# Reading a minibinder's interface with a sigma factor

An arginine sits on a loop of the target just beyond a pair of isoleucines, placing a positive charge at the rim of a hydrophobic surface. The target is an RNA polymerase sigma factor from Leyella lascolaii, or possibly one domain of it.

Target sequence: MLGTLRKRLSGDALELFVREQTDNMFRFAFFRTGDRSTAEDIVQDTLLSVCRQGNRPTEPEKLKSYVFKALSNRCSDAVRKHNTTTEPLTFRMAETVEDKDGNERSAVEEYTRIERVLGEIPYEQAETIRMHIIDRLKFTEIADITETPVTTVKSRFKYGIENIKKRINTRKNN

Starting binder sequence: MKDFWLIVIPRILRIVALYRVLQETDDDDDDDDLDELAELQERYFKELAKRFLSSPAARRFLR

Predicted starting complex, target first:
Amino acid sequence: MLGTLRKRLSGDALELFVREQTDNMFRFAFFRTGDRSTAEDIVQDTLLSVCRQGNRPTEPEKLKSYVFKALSNRCSDAVRKHNTTTEPLTFRMAETVEDKDGNERSAVEEYTRIERVLGEIPYEQAETIRMHIIDRLKFTEIADITETPVTTVKSRFKYGIENIKKRINTRKNN
Amino acid sequence: MKDFWLIVIPRILRIVALYRVLQETDDDDDDDDLDELAELQERYFKELAKRFLSSPAARRFLR
């Protein structure tokens, strides 16, 4: 599927971006929509839209922000229709990291806890944390994508981290 | 093992790495440096990824 998109792409900057970023785009969409097929469709539609944009940025940093902004908008539209999360990942992680007496079982429990906490804090804070930690976007890129001042992005990240700490810290008391 | 899992598993490990960093710095020190947090999270992620790739569980799925 994505191989056909790569053959349709022209220009070195866009072709290189697709090769380097398609996996990141898929993970971005999958974690937000909770469905593999939906995520693949969103990534394909985003890339097709970017290919058709004649005045798209050619500078790598601006191109990345441009593409991820389009991707984020499409994901938001899909999520608005459904309140979806990445439910199958917990089950599949247990199958991948099975060790009933080792630290690997602890990792499944830890993943489950922090995903729950991320669902409990303000959405903008959780989304900023996902973009920075999971999607590996810089604060300046997140600011461009969300059309938000970098200082606000950093504050959302800081408050989100504090909210997570308070919730997991409460559970650590013996 | 599907390509899907090879793409998704590193992202899961990044979130687990974040959880572990926050447990280590859970004293509510408000002067935490965001860059220091990110550096520590990346270190935890690299260690988790190394252990995962060498674990018996990972070898079960990679065979």

All structures and binding effects here are model predictions, and experiments might disagree.

The binder has 63 residues in three helices. Its first helix runs along the target's Phe30, Leu89, Tyr111 and Ile134, passing that loop arginine, Arg136. Each mutant is compared with the parent, the best design so far.

## F52W

Problem: How does F52W affect binding compared with the parent?

Solution: The mutant is predicted to roughly match the parent. In the binder's second helix, Phe52 rests against the target's Thr96 and Val97. Tryptophan keeps the Val97 contact and hydrogen-bonds to the Thr96 backbone, with no clear benefit. The starting design remains the parent.

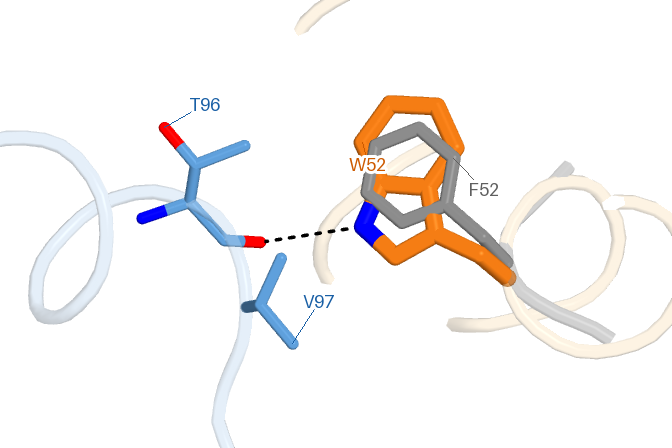
F52W beside the target's Thr96 and Val97, with the old side chain gray, the new one orange and target residues blue. In every panel, a dashed line is a polar contact in that particular model; the description keeps to bonds found in a majority of the models.

## R60K

Problem: Is binding up, down or flat after R60K?

Solution: Flat, by prediction. Neither arginine nor lysine at this third-helix position touches the target consistently, and the charge is unchanged. The mutation is not kept.

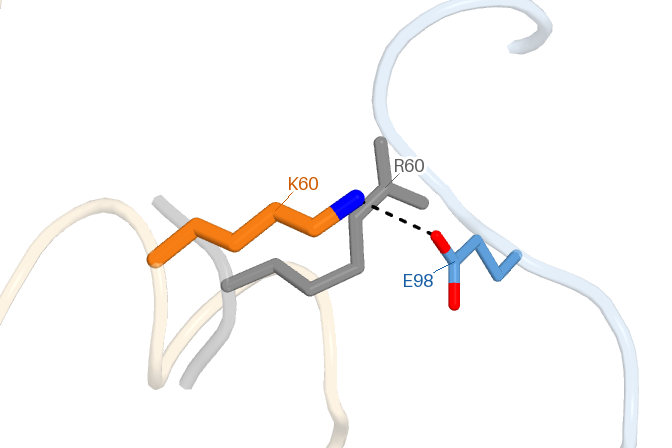
R60K near the target's Glu98, with the old binder overlaid on the new pose.

## R20A and E42K

Problem: Are R20A and E42K together a help, a hindrance or neither?

Solution: A large predicted hindrance, so the parent stays. The binder's Arg20, in the first helix, forms a salt bridge with the target's Glu110, which alanine cannot do. Its Glu42, in the second helix, grazes the target's Arg136, where lysine would bring like charges together. Either could be responsible, and the mutant cannot be placed reliably on the target.

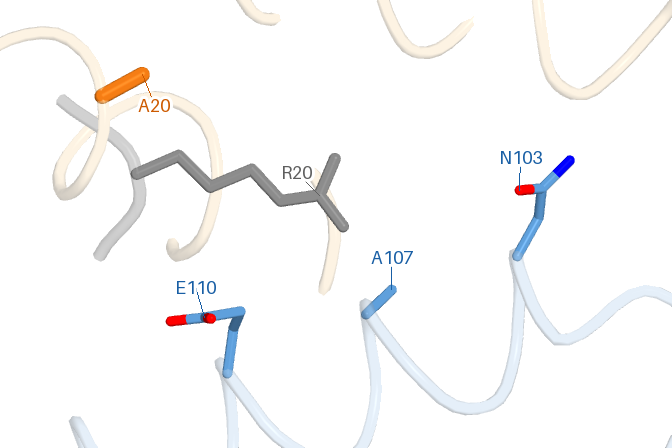
R20A with the target's Asn103, Ala107 and Glu110.

## R14Q and L18V

Problem: How does a mutant with R14Q and L18V compare with the parent?

Solution: It is predicted to fall far short and is discarded. In the first helix, the binder's Arg14 lies against the target's Arg136 despite their shared charge, while Leu18 meets the target's Ile114 and Ile133. Glutamine removes the repulsion, but both replacements are shorter and may lose packing. No dependable pose emerges, and the two effects cannot be separated.

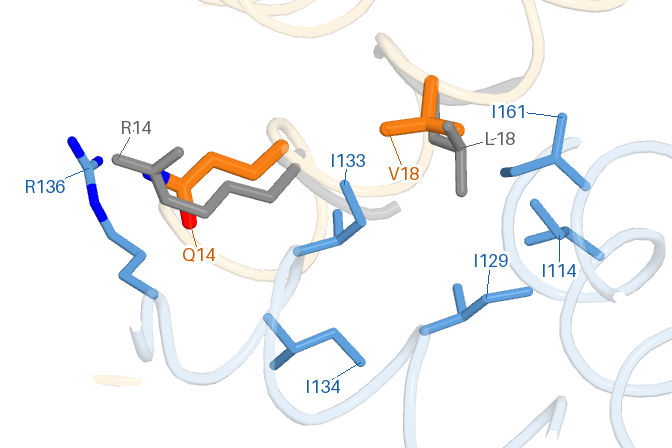
R14Q and L18V among the target's Ile114, Ile133, Ile134 and Arg136.

## A57R

Problem: Up, down or flat: where does A57R leave binding?

Solution: Predicted binding is flat. The binder's Ala57, in the third helix, only brushes the target's Thr96. Arginine reaches the target's Val97 and hydrogen-bonds to its Glu98 backbone. Elsewhere, the binder's Tyr19 loses a hydrogen bond to the target's Arg113, so gains and losses may cancel. The parent stays.

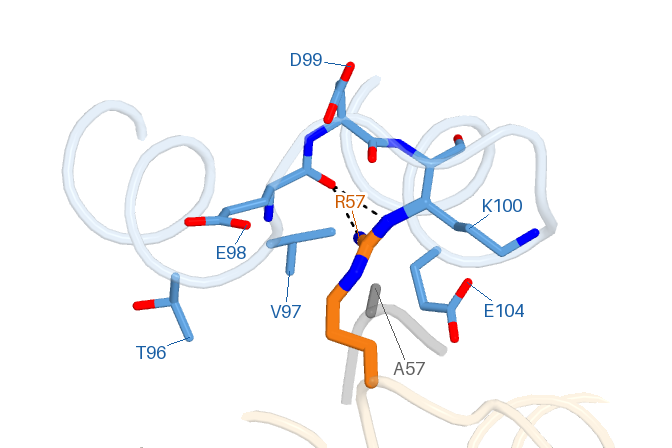
A57R beside the target's Thr96, Val97 and Glu98.

## D30S

Problem: What is the verdict on D30S: help, hindrance or neither?

Solution: Neither, in the prediction. Asp30 belongs to the acidic loop after the binder's first helix, and neither it nor serine makes lasting contact with the target. This charge appears dispensable, but the mutation is not adopted.

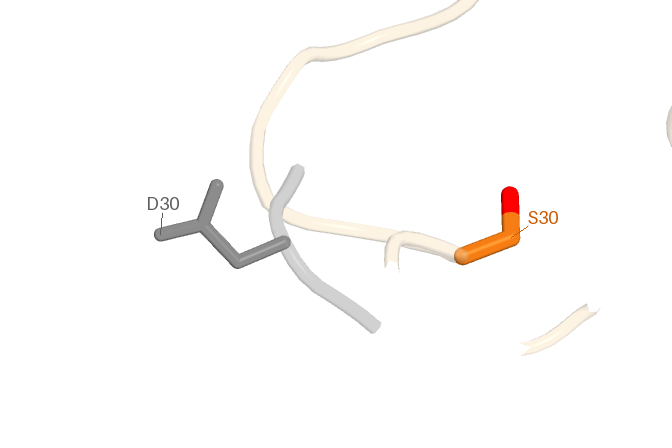
D30S, with the old binder overlaid on the new pose and no target residue near enough to draw.

## D26N

Problem: How does D26N fare against the parent?

Solution: The two are expected to bind about equally. Asp26, in the same binder loop, just reaches the target's Asn169, while the uncharged asparagine has no regular partner. So faint a contact probably contributes little, and the parent stays.

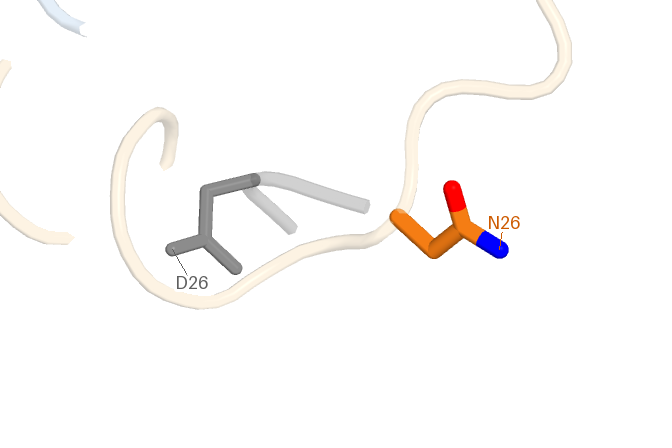
D26N, with the old binder overlaid on the new pose and no target residue within drawing range.

## F61T

Problem: Does binding go up, go down or stay flat with F61T?

Solution: It is computed to stay flat. The binder's Phe61, in the third helix, leans on the target's Thr96, which the smaller threonine hardly reaches. The binder's Val8 and Ile12 meanwhile pick up the target's Phe31, perhaps compensating. Phe61 is retained.

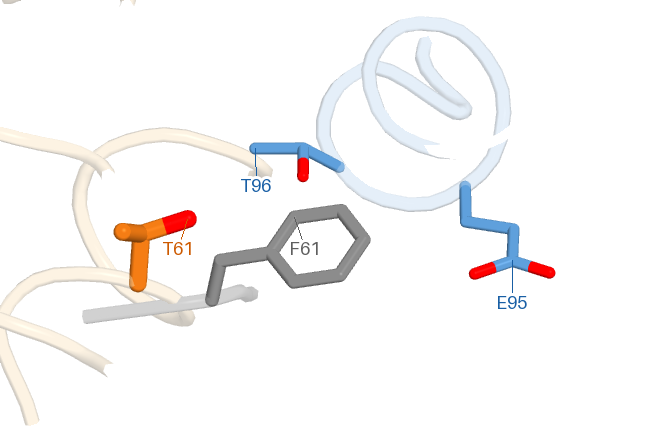
F61T next to the target's Glu95 and Thr96.

## R11I and F52W

Problem: Do R11I and F52W together help, hinder or do neither?

Solution: They help greatly, by prediction, and this mutant becomes the parent. The binder's Arg11, in the first helix, makes a salt bridge with the target's Asp135 and a hydrogen bond to its Ile134 backbone. However, it also crowds the target's positive Arg27 and lies against hydrophobic Phe31.

Isoleucine gives up the polar bonds and the repulsion while still packing against Arg27, Phe31 and Ile134. The binder's Ile15 now reaches Phe31 too, and Trp52 repeats its earlier contacts. Since F52W alone changes little, R11I is the likely driver, although it is never tested alone. This patch seems to suit a hydrophobic side chain better than a charged one, even one with a salt bridge.

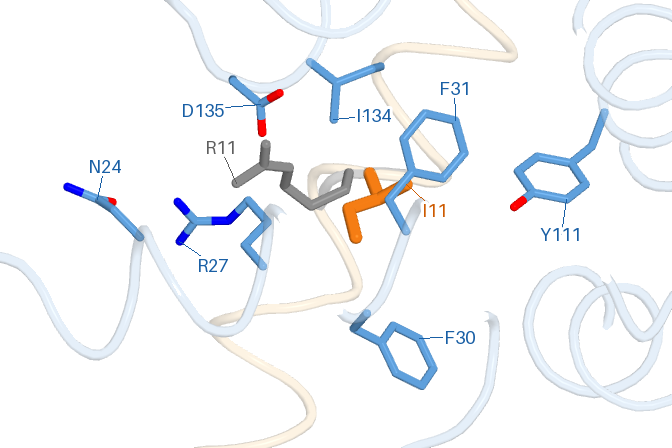
R11I among the target's Arg27, Phe31, Ile134 and Asp135.

## I9K

Problem: How does I9K measure up to the parent?

Solution: It is predicted to bind less well and is dropped. The binder's Ile9, in the first helix, lightly touches the target's Thr96 and Val97, whereas lysine skims the target's Glu95. A charge may be unwelcome among these hydrophobic first-helix residues, but such slight contacts do not explain the loss.

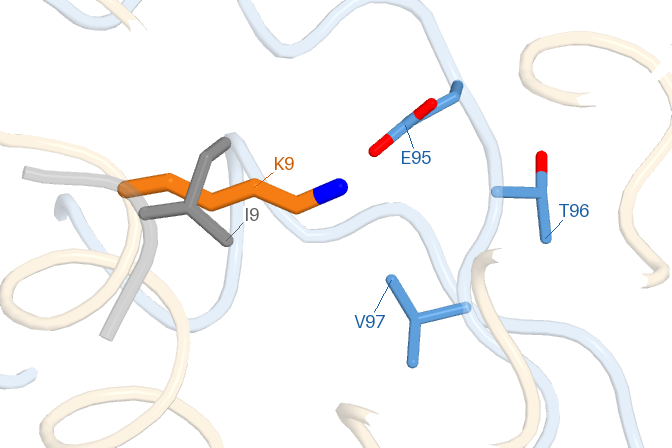
I9K near the target's Glu95, Thr96 and Val97.

## I12M and R14K

Problem: Is binding up, down or flat after I12M with R14K?

Solution: Down, in the prediction, so the parent stays. The binder's Ile12 nestles among the target's Met93, Ala94, Val97 and Tyr111, and methionine keeps only Met93 and Tyr111. The binder's Lys14 gains a hydrogen bond to the target's Ile134 backbone, but sits near the target's Arg27 as well as Arg136. Thinner packing, added repulsion or both could account for the decline.

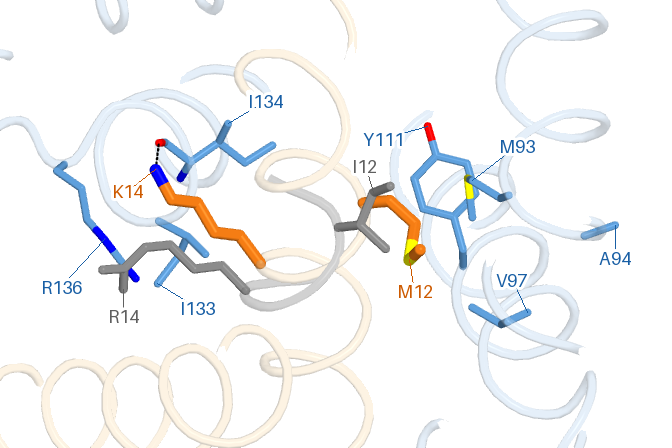
I12M and R14K with the target's Met93, Ala94, Val97, Tyr111, Ile134 and Arg136.

## R14M and Q23W

Problem: What is the verdict on R14M with Q23W: help, hindrance or neither?

Solution: A severe predicted hindrance, and neither mutation is kept. The binder's Arg14 lies against the target's Ile134 and Arg136, and Gln23, at the end of the first helix, hydrogen-bonds to the target's Asn169. The mutations replace both polar groups with hydrophobic ones. With no trustworthy pose, the cause remains unclear.

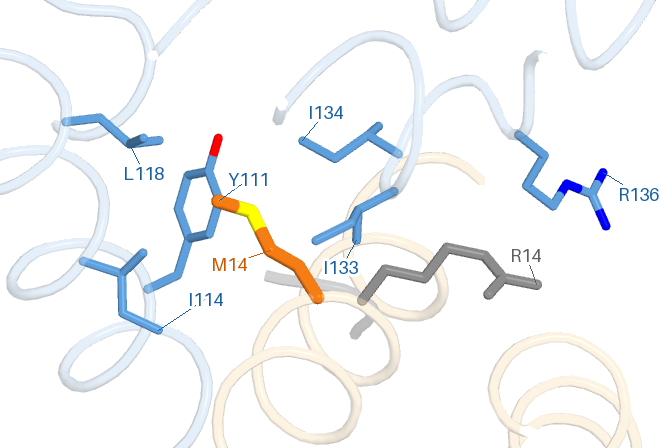
R14M near the target's Ile133, Ile134 and Arg136.

## D26Q

Problem: How does D26Q affect binding relative to the parent?

Solution: The prediction is about level. The binder's Asp26 has no stable partner in this parent, and the longer glutamine only grazes the target's Lys165. As with D26N, losing this loop charge seems unimportant. The parent stays.

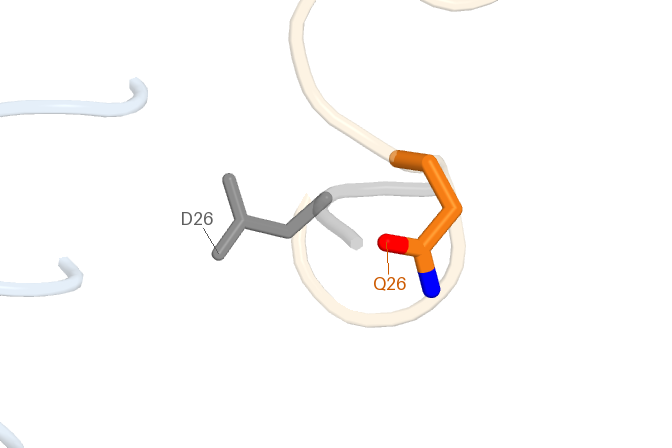
D26Q, with the old binder overlaid on the new pose and no target residue close enough to show.

## E42I

Problem: Up, down or flat: what does E42I do to binding?

Solution: Sharply down, by prediction. In this parent, the binder's Glu42 forms a salt bridge with the target's Arg136. Isoleucine cannot pair with that charge, and the mutant has no reliable pose. The acid may help hold the second helix in place, and it is retained.

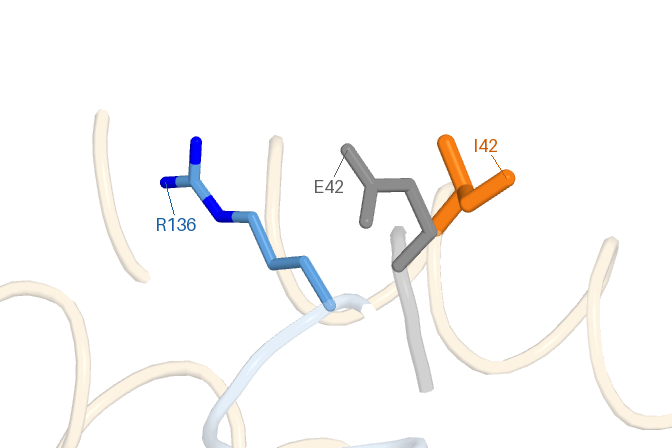
E42I beside the target's Arg136.

## E42K

Problem: Is E42K alone a help, a hindrance or neither?

Solution: A large predicted hindrance, so the parent stays. Lysine loses the salt bridge to the target's Arg136 and finds no other lasting contact. Because neutral isoleucine also fares badly, the missing acid is a likelier explanation than repulsion alone. E42K could also account for the earlier loss with R20A, leaving the importance of the binder's Arg20 unsettled.

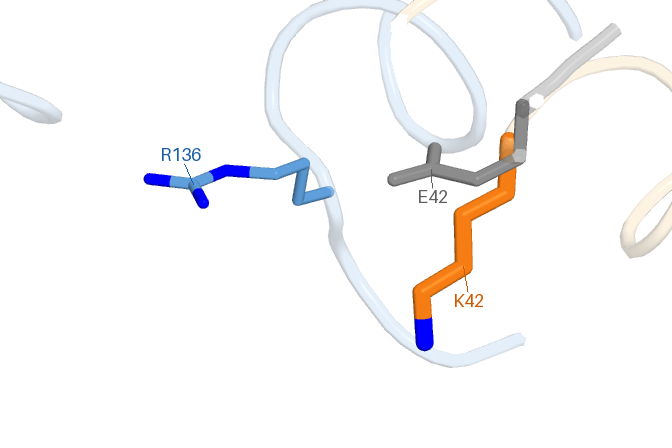
E42K beside the target's Arg136.

## W5V

Problem: How does W5V compare with the parent?

Solution: It is predicted to outperform the parent and takes its place. Near the start of the binder's first helix, both tryptophan and valine touch the target's Met93. With valine, the binder's Phe4 gains contact with the target's Leu89, Ile12 with the target's Thr90, and Ile15 with the target's Glu115. The smaller side chain may let the helix settle more closely.

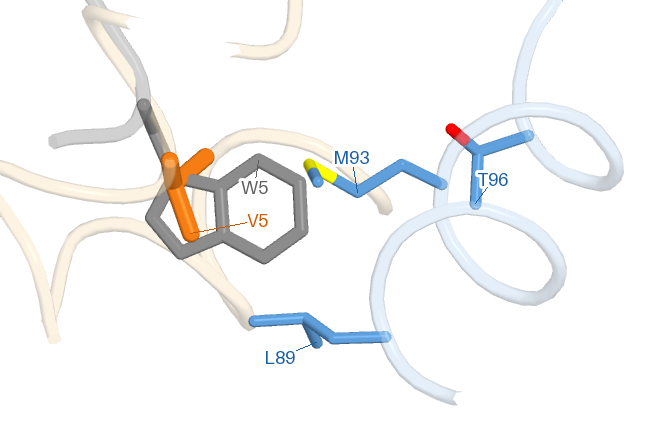
W5V with the target's Leu89, Met93 and Thr96.

## I9A

Problem: Is binding up, down or flat after I9A?

Solution: Flat, as computed. The binder's Ile9 now rests on the target's Met93, which alanine scarcely reaches. Bulk seems optional here, suggesting that the loss with I9K comes from introducing lysine more than from removing isoleucine. The parent stays.

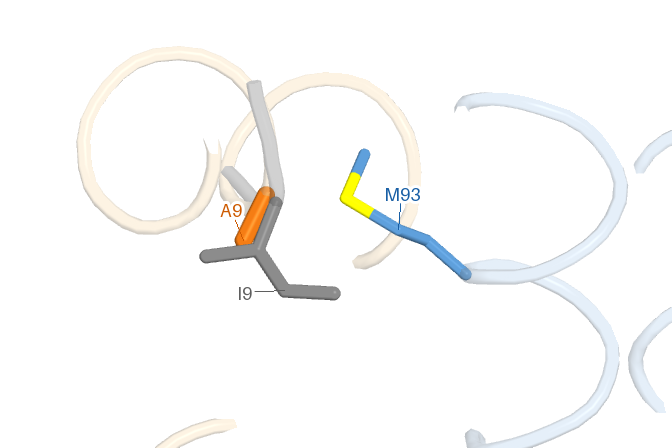
I9A next to the target's Met93.

## L18A

Problem: Does L18A help, hinder or do neither?

Solution: It is predicted to hinder greatly and is discarded. The binder's Leu18 makes only light contacts, but with a whole cluster of target isoleucines: Ile114, Ile129, Ile133, Ile161 and Ile164. With alanine, the binder adopts a different pose, in which this position meets the target's Phe157 and Ile161. Leucine probably fills a hollow and helps set the orientation, which would also fit the loss when L18V accompanies R14Q.

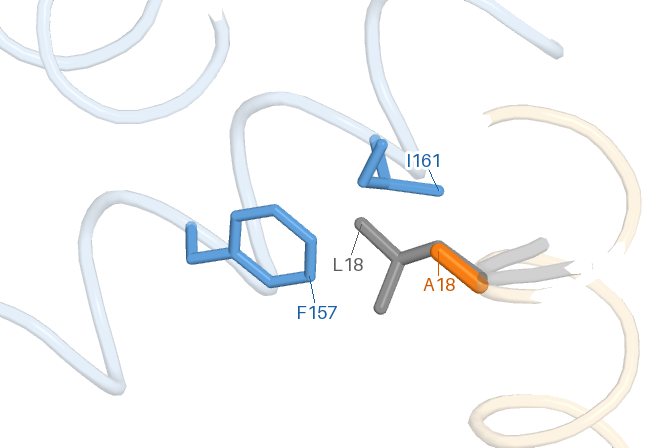
L18A with the target's Phe157 and Ile161, the old binder overlaid on the new pose.

## Q23R

Problem: How does Q23R fare against the parent?

Solution: It is expected to roughly match the parent. The binder's Gln23 now just brushes the target's Ile168 and Asn169. Arginine packs against the target's Ile168 and Lys172, but brings its charge near the target's Arg105, Arg113 and Lys172. Packing and repulsion may offset each other, and Gln23 is retained.

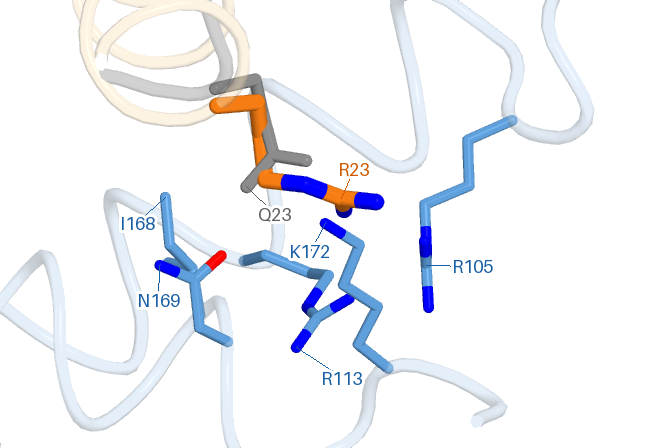
Q23R among the target's Arg105, Arg113, Ile168, Asn169 and Lys172.

## What this target wants from a binder

The best design carries W5V, R11I and F52W. It is predicted to bind far better than the starting design, and its modelled interface is a confident one.

Final binder sequence: MKDFVLIVIPIILRIVALYRVLQETDDDDDDDDLDELAELQERYFKELAKRWLSSPAARRFLR

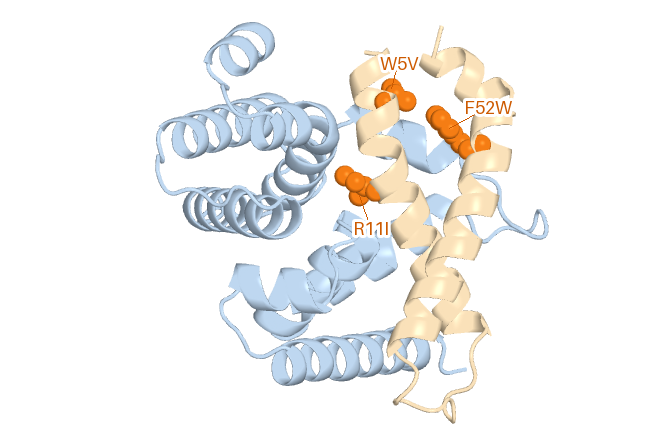
The whole final complex, with the target pale blue, the binder pale orange and side chains that differ from the start as orange spheres.

The predictions favor a hydrophobic face along the binder's first helix. That means a compact valine at position 5 against the target's Met93, isoleucine at 11 against its Phe31 and Ile134, and leucine at 18 facing its isoleucine cluster. They also favor glutamate at binder position 42, opposite the target's Arg136.

The binder's Phe4, Ile7, Val8, Ile15, Tyr19, Leu22, Leu34 and Leu37 supply much of the remaining packing, though none is mutated. Its Ile12, Arg14 and Arg20 change only in double mutants that fare worse, so keeping them is prudent but their individual value is unknown. Binder positions 23, 26, 30, 52, 57, 60 and 61 tolerate the single mutations tried.

The predictions argue against lysine at binder position 9, shrinking Leu18 and removing the acid at 42. They also suggest avoiding a positive charge at position 11, beside the target's Arg27, even when it makes a salt bridge.